Mutating a nanobody against a DUF4279 domain protein

The target was a DUF4279 domain-containing protein from Pseudomonadota.

Target sequence: MITTVNQDDCLDYFVVVHGIDPQTYERMAVHFECRRGGVRPTDQSRFISIPVTVGTLGSTLAWVKTELNGRHYELHLIVSVATNLSWGEVLIPAQIALLAGQAEAAIKIVFQLKRT

Starting nanobody, numbered sequentially like the target: DVQLVESGGGLVQPGGSLRLSCAASGRTFSINAMGWFRQAPGKAREFVVAINDDFIVSDAVSLEGRFTISRDNAKNTVYLQINSLRPEDTAVYYCASLRRGSLYGKIRPEDVDYWGQGTLVTVSS

Co-folded model of the target and the binder:
Amino acid sequence: MITTVNQDDCLDYFVVVHGIDPQTYERMAVHFECRRGGVRPTDQSRFISIPVTVGTLGSTLAWVKTELNGRHYELHLIVSVATNLSWGEVLIPAQIALLAGQAEAAIKIVFQLKRT
Amino acid sequence: DVQLVESGGGLVQPGGSLRLSCAASGRTFSINAMGWFRQAPGKAREFVVAINDDFIVSDAVSLEGRFTISRDNAKNTVYLQINSLRPEDTAVYYCASLRRGSLYGKIRPEDVDYWGQGTLVTVSS
Repeated sequence: MITTVNQDDCLDYFVVVHGIDPQTYERMAVHFECRRGGVRPTDQSRFISIPVTVGTLGSTLAWVKTELNGRHYELHLIVSVATNLSWGEVLIPAQIALLAGQAEAAIKIVFQLKRT
Repeated sequence: DVQLVESGGGLVQPGGSLRLSCAASGRTFSINAMGWFRQAPGKAREFVVAINDDFIVSDAVSLEGRFTISRDNAKNTVYLQINSLRPEDTAVYYCASLRRGSLYGKIRPEDVDYWGQGTLVTVSS
């Protein structure tokens, strides 16, 4: 389990696939029942952002690697942390790091300050 | 002191178009993603579209091709072009500076760092 030191922190996890064409975006959006994504205006490439849990990360990464085999794309595991502290820690268990590494997924940690 | 000032709202007929503008003061424009929410009468404020340096992200409903966001970095201004207006587009439109520059997850009002005052768009039936 990815964790923080502060139980009030909000943690969200995403598998994000960058550099895909519109047809690939649609196939993934239908499969994952998720249409969260964006468009890079300069080259019209898309990304899709797939919400995951620790329990669904492995199967999501495996599906992406199999389905997009032979295509060019970038794969990220996003850990989004919203915290109300001036400091913090994120623990990434070895098994999560291994899954990301096997899928060639970079791990990106995004910190944001919660405001009242 | 950050201020977001919207303009461009008004009364239009169905099928018409409007361009909303949001001028930002301070450094929020260069640091944050900028976007638009809307609130129809009796409904929750909902995300419409946002832009950062890399990407445009929008709600699936808004992606019917009717809503186009752009930014002018020299003027610290974002624009929302709304075409083919429908009565259900009637709402107060709010410019927002999002405390999250990365637009990967669901974008909620709680993610907003600074709000504009809102500009009313009324589409007559």

All structures and outcomes here were computed, with each verdict resting on a model's assessment of the interface and none on an experiment.

The first variant carried V57→F in the binder's CDR2 loop, with R99→K and Y104→N in CDR3. V57 had rested against target G37 and F47, and R99 lay near the like charge of target R115. Y104 contacted target V16, H18, F47 and I78, and hydrogen-bonded to K108 and, through the backbone, to S49. Predicted affinity fell sharply from the baseline, the best design so far. No reliable complex emerged, perhaps because small, polar asparagine could not cover that largely hydrophobic patch.

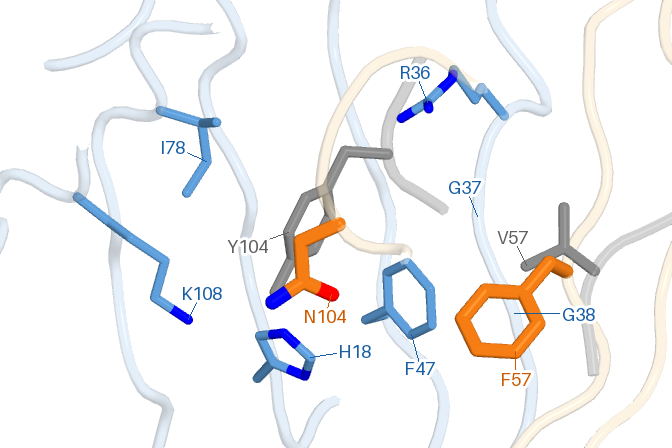
Y104→N and V57→F near target H18, G37 and F47, with old side chains gray, new ones orange and target residues blue. Throughout, dashed lines are the polar contacts of just the one model drawn; only those that persist from model to model count as bonds in the text.

Next came I56→V, Y104→F and K106→R. In CDR2, I56 had made a main-chain hydrogen bond with target V39 and touched P41, while K106 in CDR3 only grazed target R36. This variant was expected to be a much weaker binder. The model could not place it with confidence, leaving no contacts to explain why such conservative changes cost so much.

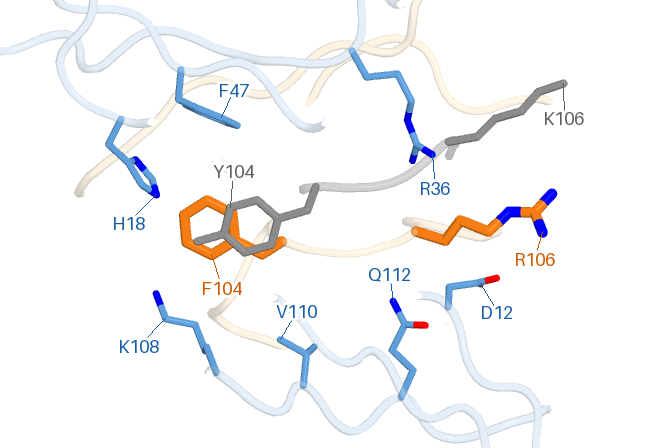
Y104→F and K106→R near target H18, R36 and F47.

D54→N, Y104→G and G105→M removed the tyrosine side chain and altered two peripheral residues. D54 in CDR2 had skimmed target V39, R40 and P41, and G105 in CDR3 had brushed target F14 and R36. Computed binding went down steeply, and the pose was uncertain. Glycine at 104 may have left the hydrophobic patch bare and loosened the loop.

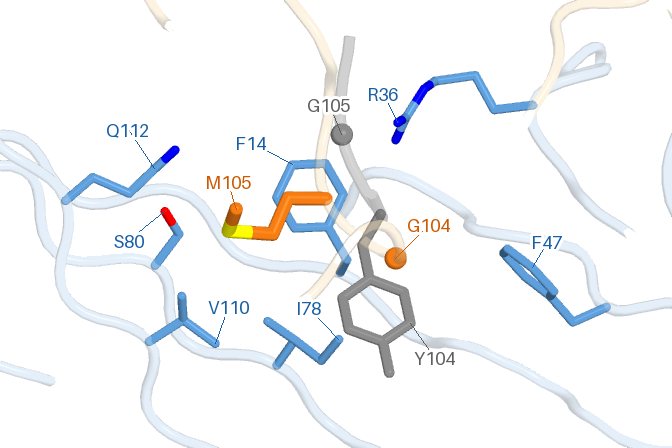
Y104→G and G105→M near target F14, F47 and I78.

D54→R and G105→P changed the same peripheral positions, while D113→E lengthened a CDR3 residue that formed a salt bridge with target R115. Together they were predicted to destabilize the complex severely. No dependable structure resulted, but arginine could have repelled target R40, and proline could have strained the loop.

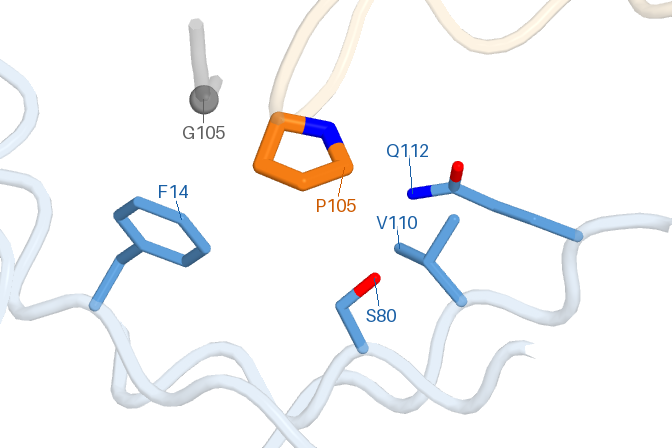
G105→P near target F14, S80 and Q112.

Another variant combined R100→T, S102→T and Y104→D in CDR3, where R100 had leaned on target Q112, S102 on V110 and Y104 on the patch around F47. Predicted affinity fell. Both threonines made only glancing contact. D104 formed a salt bridge with target K108 and a hydrogen bond with H18, but no longer reached I78. The new polar bonds apparently did not make up for the lost packing.

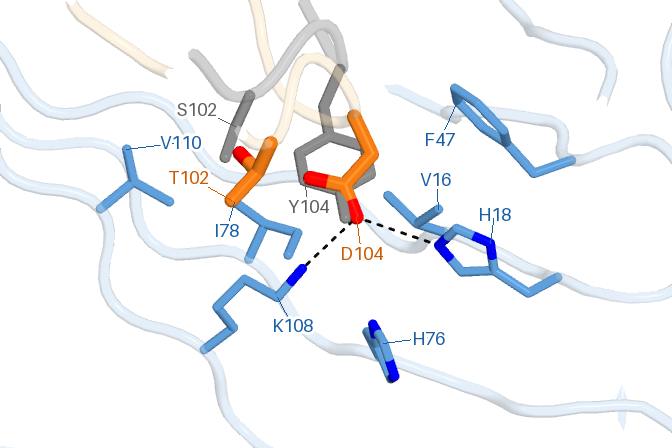
Y104→D and S102→T near target H18, I78, K108 and V110.

F55→A, R99→W and Y104→M replaced both aromatic residues of the interface and the arginine beside target R115. F55, in CDR2, had nestled against target H18, V39, R40 and F47. By the model, the variant was far less likely to bind, and its position was unresolved. Alanine probably could not fill the space left by the ring, though the other mutations may have contributed.

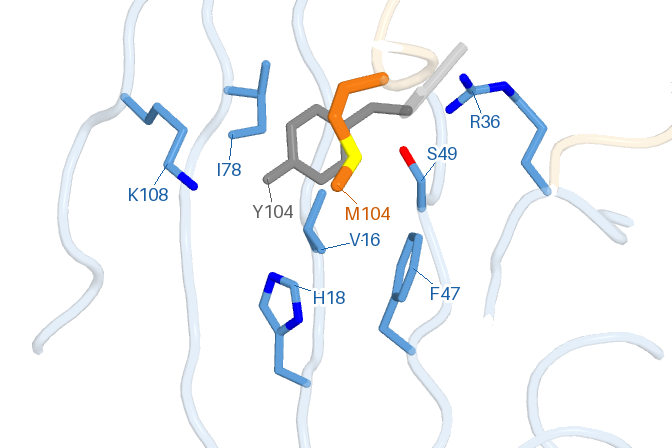
Y104→M near target V16, H18 and F47.

With I56→L, R100→G and Y104→H, the binder changed its contacts with target P41, Q112 and the F47 patch, respectively. Computed binding dropped a long way, with no trustworthy pose. Histidine keeps a ring but is smaller and more polar than tyrosine, which may have suited the patch poorly.

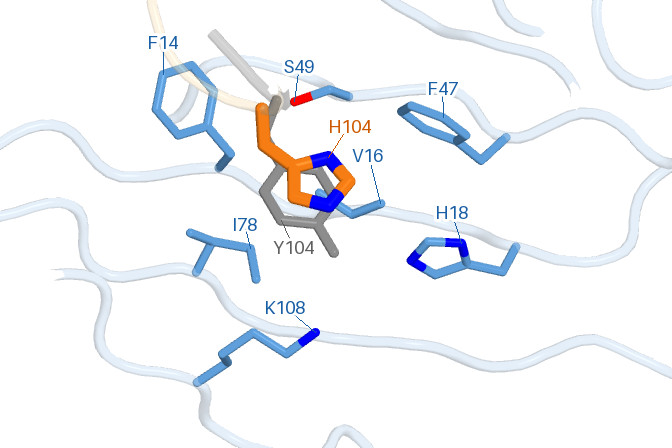
Y104→H near target H18, F47 and I78.

N52→S, F55→Y and V57→A all lay in CDR2. N52 had no consistent contact, whereas F55 and V57 both touched target F47. A much weaker binder was expected, and the model settled on no clear arrangement. Shortening V57 may have removed useful packing, but the three effects could not be separated.

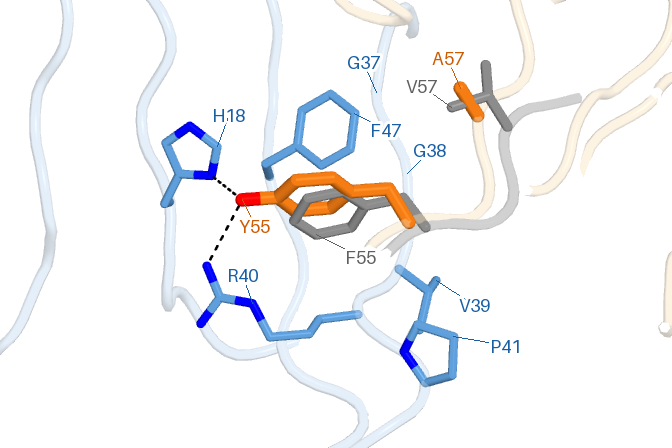
F55→Y and V57→A near target H18, G37 and F47.

F55→V and R99→N exchanged the ring beside target H18 and R40 for a short branched group and removed the positive charge near target R115. Predicted affinity declined, and the binding mode was uncertain. Any relief of repulsion was perhaps outweighed by losing the ring.

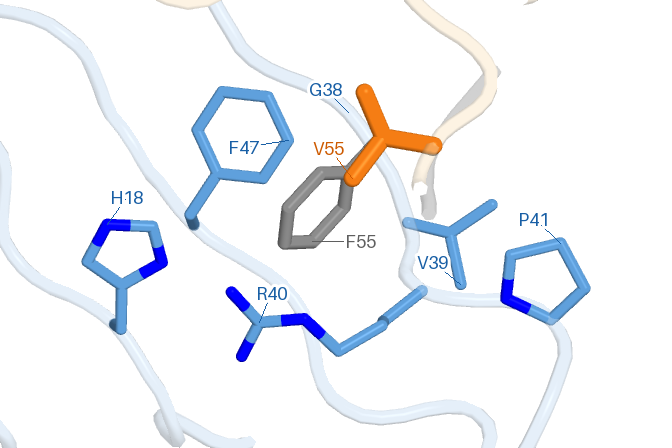
F55→V near target H18, R40 and F47.

F55→L was then combined with R99→N and with L103→H, at a CDR3 residue that had just brushed target F47. This combination was predicted to destabilize the complex, and again gave no reliable structure. Leucine, like valine, is hydrophobic but lacks a flat aromatic face, although the shared R99→N could also explain both results.

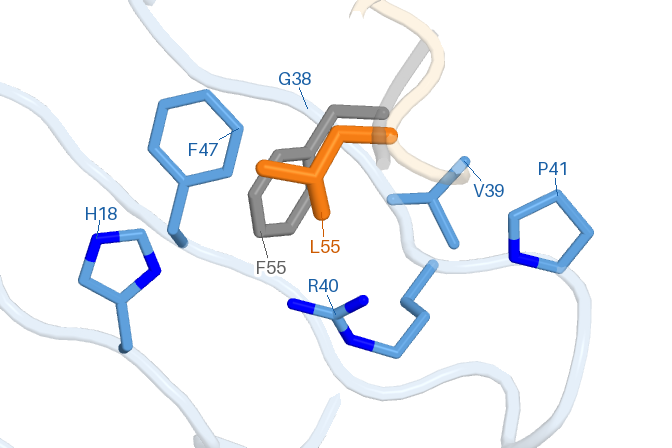
F55→L near target H18, V39 and F47.

The next variant paired F55→Y, at the ring against target H18, V39, R40 and F47, with S102→D, beside target V110. Predicted affinity rose, and both mutations entered the baseline. Y55 kept the ring's contacts and added hydrogen bonds to target H18 and R40, while D102 still touched V110. The hydroxyl was the likely benefit, since it could satisfy polar neighbors without sacrificing packing. The earlier loss with F55→Y therefore probably reflected the mutations accompanying it.

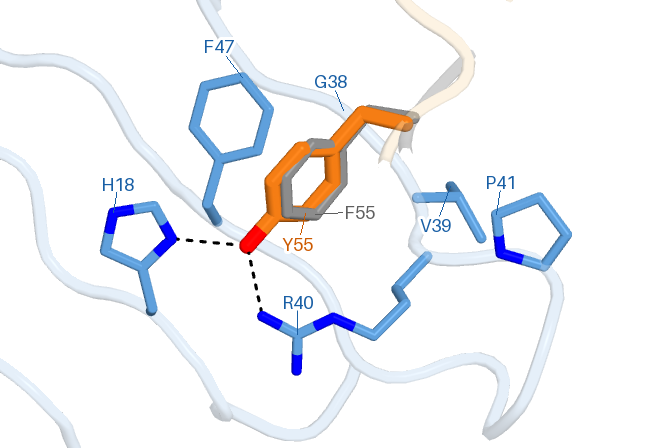
F55→Y near target H18, R40 and F47.

On this baseline, Y104→F, D111→N and D113→I were made in CDR3. Y104 still covered the F47 patch, D111 grazed target Q112, and D113 paired with target R115. Computed binding went down. N111 hydrogen-bonded to Q112, but I113 found no lasting partner, and F104 kept H18 and F47 while losing V16 and I78. Binder Y55 and D102 also lost packing, against target H18 and V110. These losses seem to have outweighed several new contacts elsewhere.

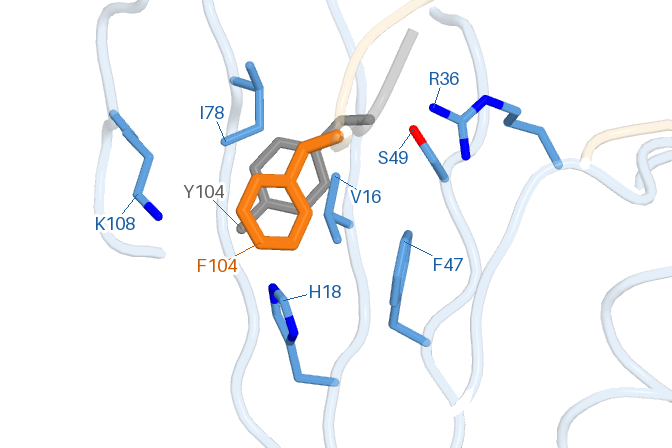
Y104→F near target V16, H18, F47 and I78.

Y55→R and I56→P, together with Y104→F over the F47 patch, altered the residues bonded to target H18 and R40 and to the V39 backbone. The variant was much less likely to bind, by the model, which could not position it reliably. Arginine may have repelled R40, and proline, lacking an amide hydrogen, may have disrupted the backbone pairing.

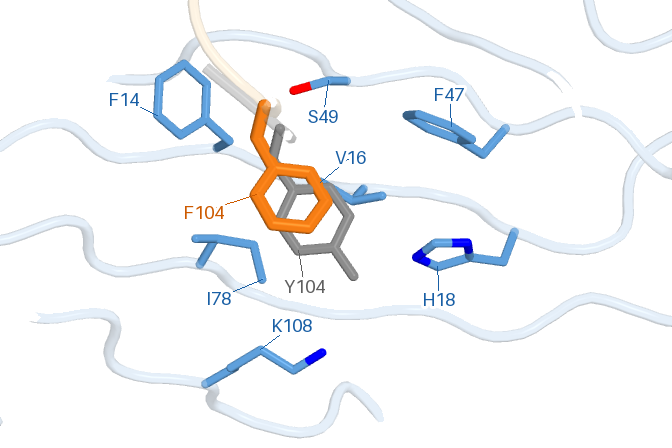
Y104→F near target H18, F47 and I78.

S58→M changed a CDR2 residue that lightly touched target R36 and G37, and Y104→V shrank the side chain on the F47 patch. The result was expected to be a weaker binder. M58 gained a main-chain hydrogen bond with G37, and binder D102 and R108 formed salt bridges with target K108 and D12. However, V104 reached F47 and I78 without V16 or H18, suggesting that it was too small for the site.

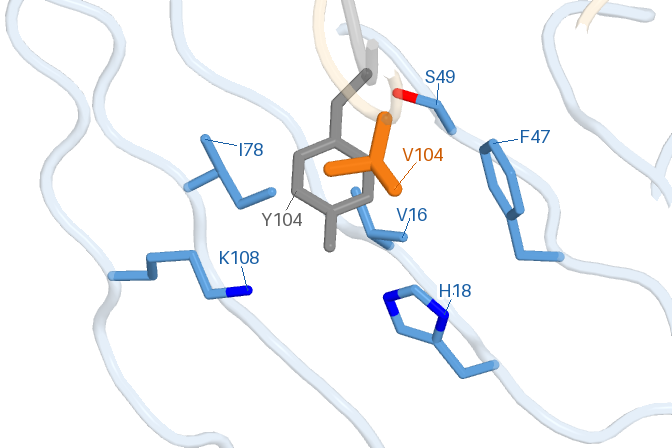
Y104→V near target V16, H18, F47 and I78.

Y55→W enlarged the ring bonded to target H18 and R40, and I56→V trimmed the side chain against target P41. Predicted affinity fell. W55 spread onto target G38 and R46 but lost H18 and the tyrosine's hydrogen bonds. V56 kept the backbone bond with V39 but no longer reached P41. A well-placed hydroxyl probably mattered more here than extra ring area.

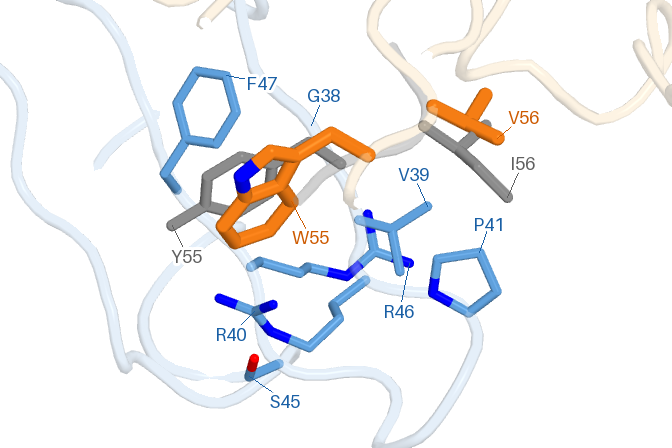
Y55→W and I56→V near target R40, P41, R46 and F47.

Y55→N, R99→S and D102→V replaced that same tyrosine, the arginine near target R115 and the aspartate touching target V110. Computed binding went down markedly, with no convincing pose. Asparagine can form hydrogen bonds, but presumably could not supply the tyrosine's reach or packing.

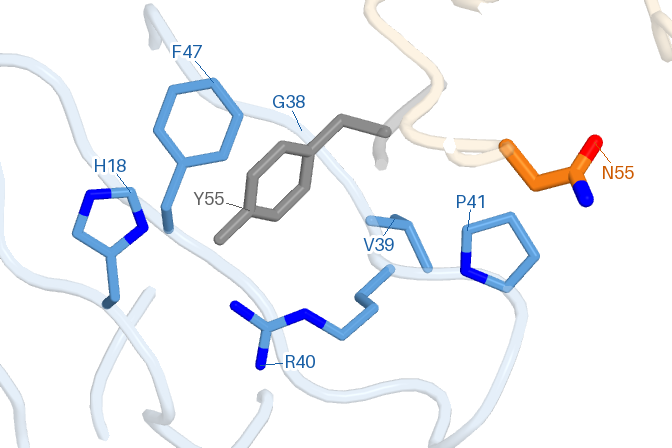
Y55→N, laid onto the baseline pose, near target H18, R40 and F47.

D54→E, D59→G and Y104→F followed. D54 had only skimmed target V39, R40 and P41, D59 in CDR2 had no regular contact, and Y104 lay on the F47 patch. The mutations were predicted to stabilize the complex, and all three joined the baseline. E54 formed a salt bridge with R40, probably thanks to its extra methylene, while G59 stayed clear of the target. F104 kept the tyrosine's packing and added target F14. Binder R100 gained a hydrogen bond to target S80, and R115 lost both its salt bridge with binder D113 and its repulsion with R99. Since Y104→F had also appeared in poorer variants, it seemed tolerated in the right context rather than beneficial by itself.

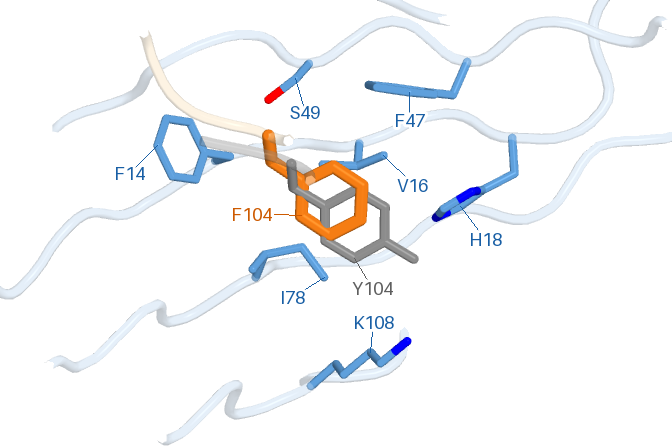
Y104→F near target F14, V16, H18 and F47.

G105→V was then combined with D111→N and D113→I. G105 had brushed target F14 and R36, D111 now had no stable contact, and D113 merely touched target R115. Predicted affinity rose greatly, and these mutations were also kept. The pose shifted, with V105 settling against target F14, S80 and Q112, N111 hydrogen-bonding to Q112 and the L113 backbone, and binder I113 meeting target L113. Binder R99 bonded to the target's F111 backbone, although R100 left S80 and Q112 for the like charge of K108. D111→N and D113→I had earlier accompanied a loss, so valine's added packing may have made the difference, but the baseline had also changed.

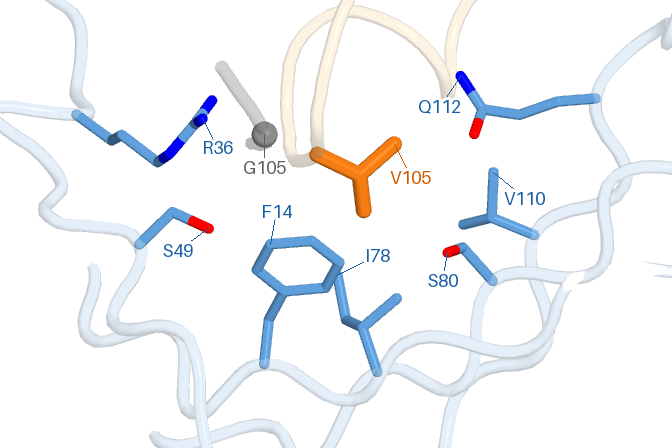
G105→V near target F14, S80 and Q112.

This last variant was the best overall and was expected to be a much stronger binder than the start, with a confidently modelled interface. It carried D54→E, F55→Y, D59→G, S102→D, Y104→F, G105→V, D111→N and D113→I.

Final sequence: DVQLVESGGGLVQPGGSLRLSCAASGRTFSINAMGWFRQAPGKAREFVVAINDEYIVSGAVSLEGRFTISRDNAKNTVYLQINSLRPEDTAVYYCASLRRGDLFVKIRPENVIYWGQGTLVTVSS

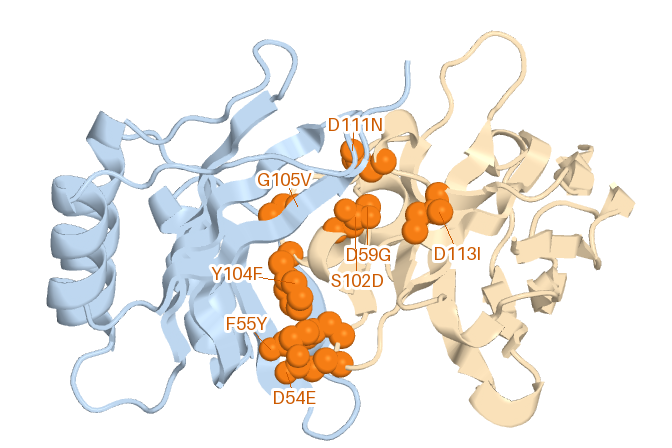
The final complex, with the target pale blue, the binder pale orange and the mutated side chains as orange spheres.

For this target, the predictions favored aromatic rings at binder positions 55 and 104, both against target H18 and F47. Tyrosine suited 55, where it hydrogen-bonded to H18 and R40, and either tyrosine or phenylalanine could serve at 104. Around them, the best design had glutamate at 54 for target R40, isoleucine at 56 for the V39 backbone and P41, and valine at 57 against F47. In CDR3, it placed a compact hydrophobic residue at 105 by target F14, hydrogen-bonding residues at 102 and 111 for Q112, and an aliphatic residue at 113 against L113.

The predictions disfavored variants with small or nonaromatic residues at 55 or 104, tryptophan at 55, histidine at 104, arginine near target R40, or proline at 56 or 105. Because every variant combined mutations, these preferences are inferences, and several depended on the surrounding sequence.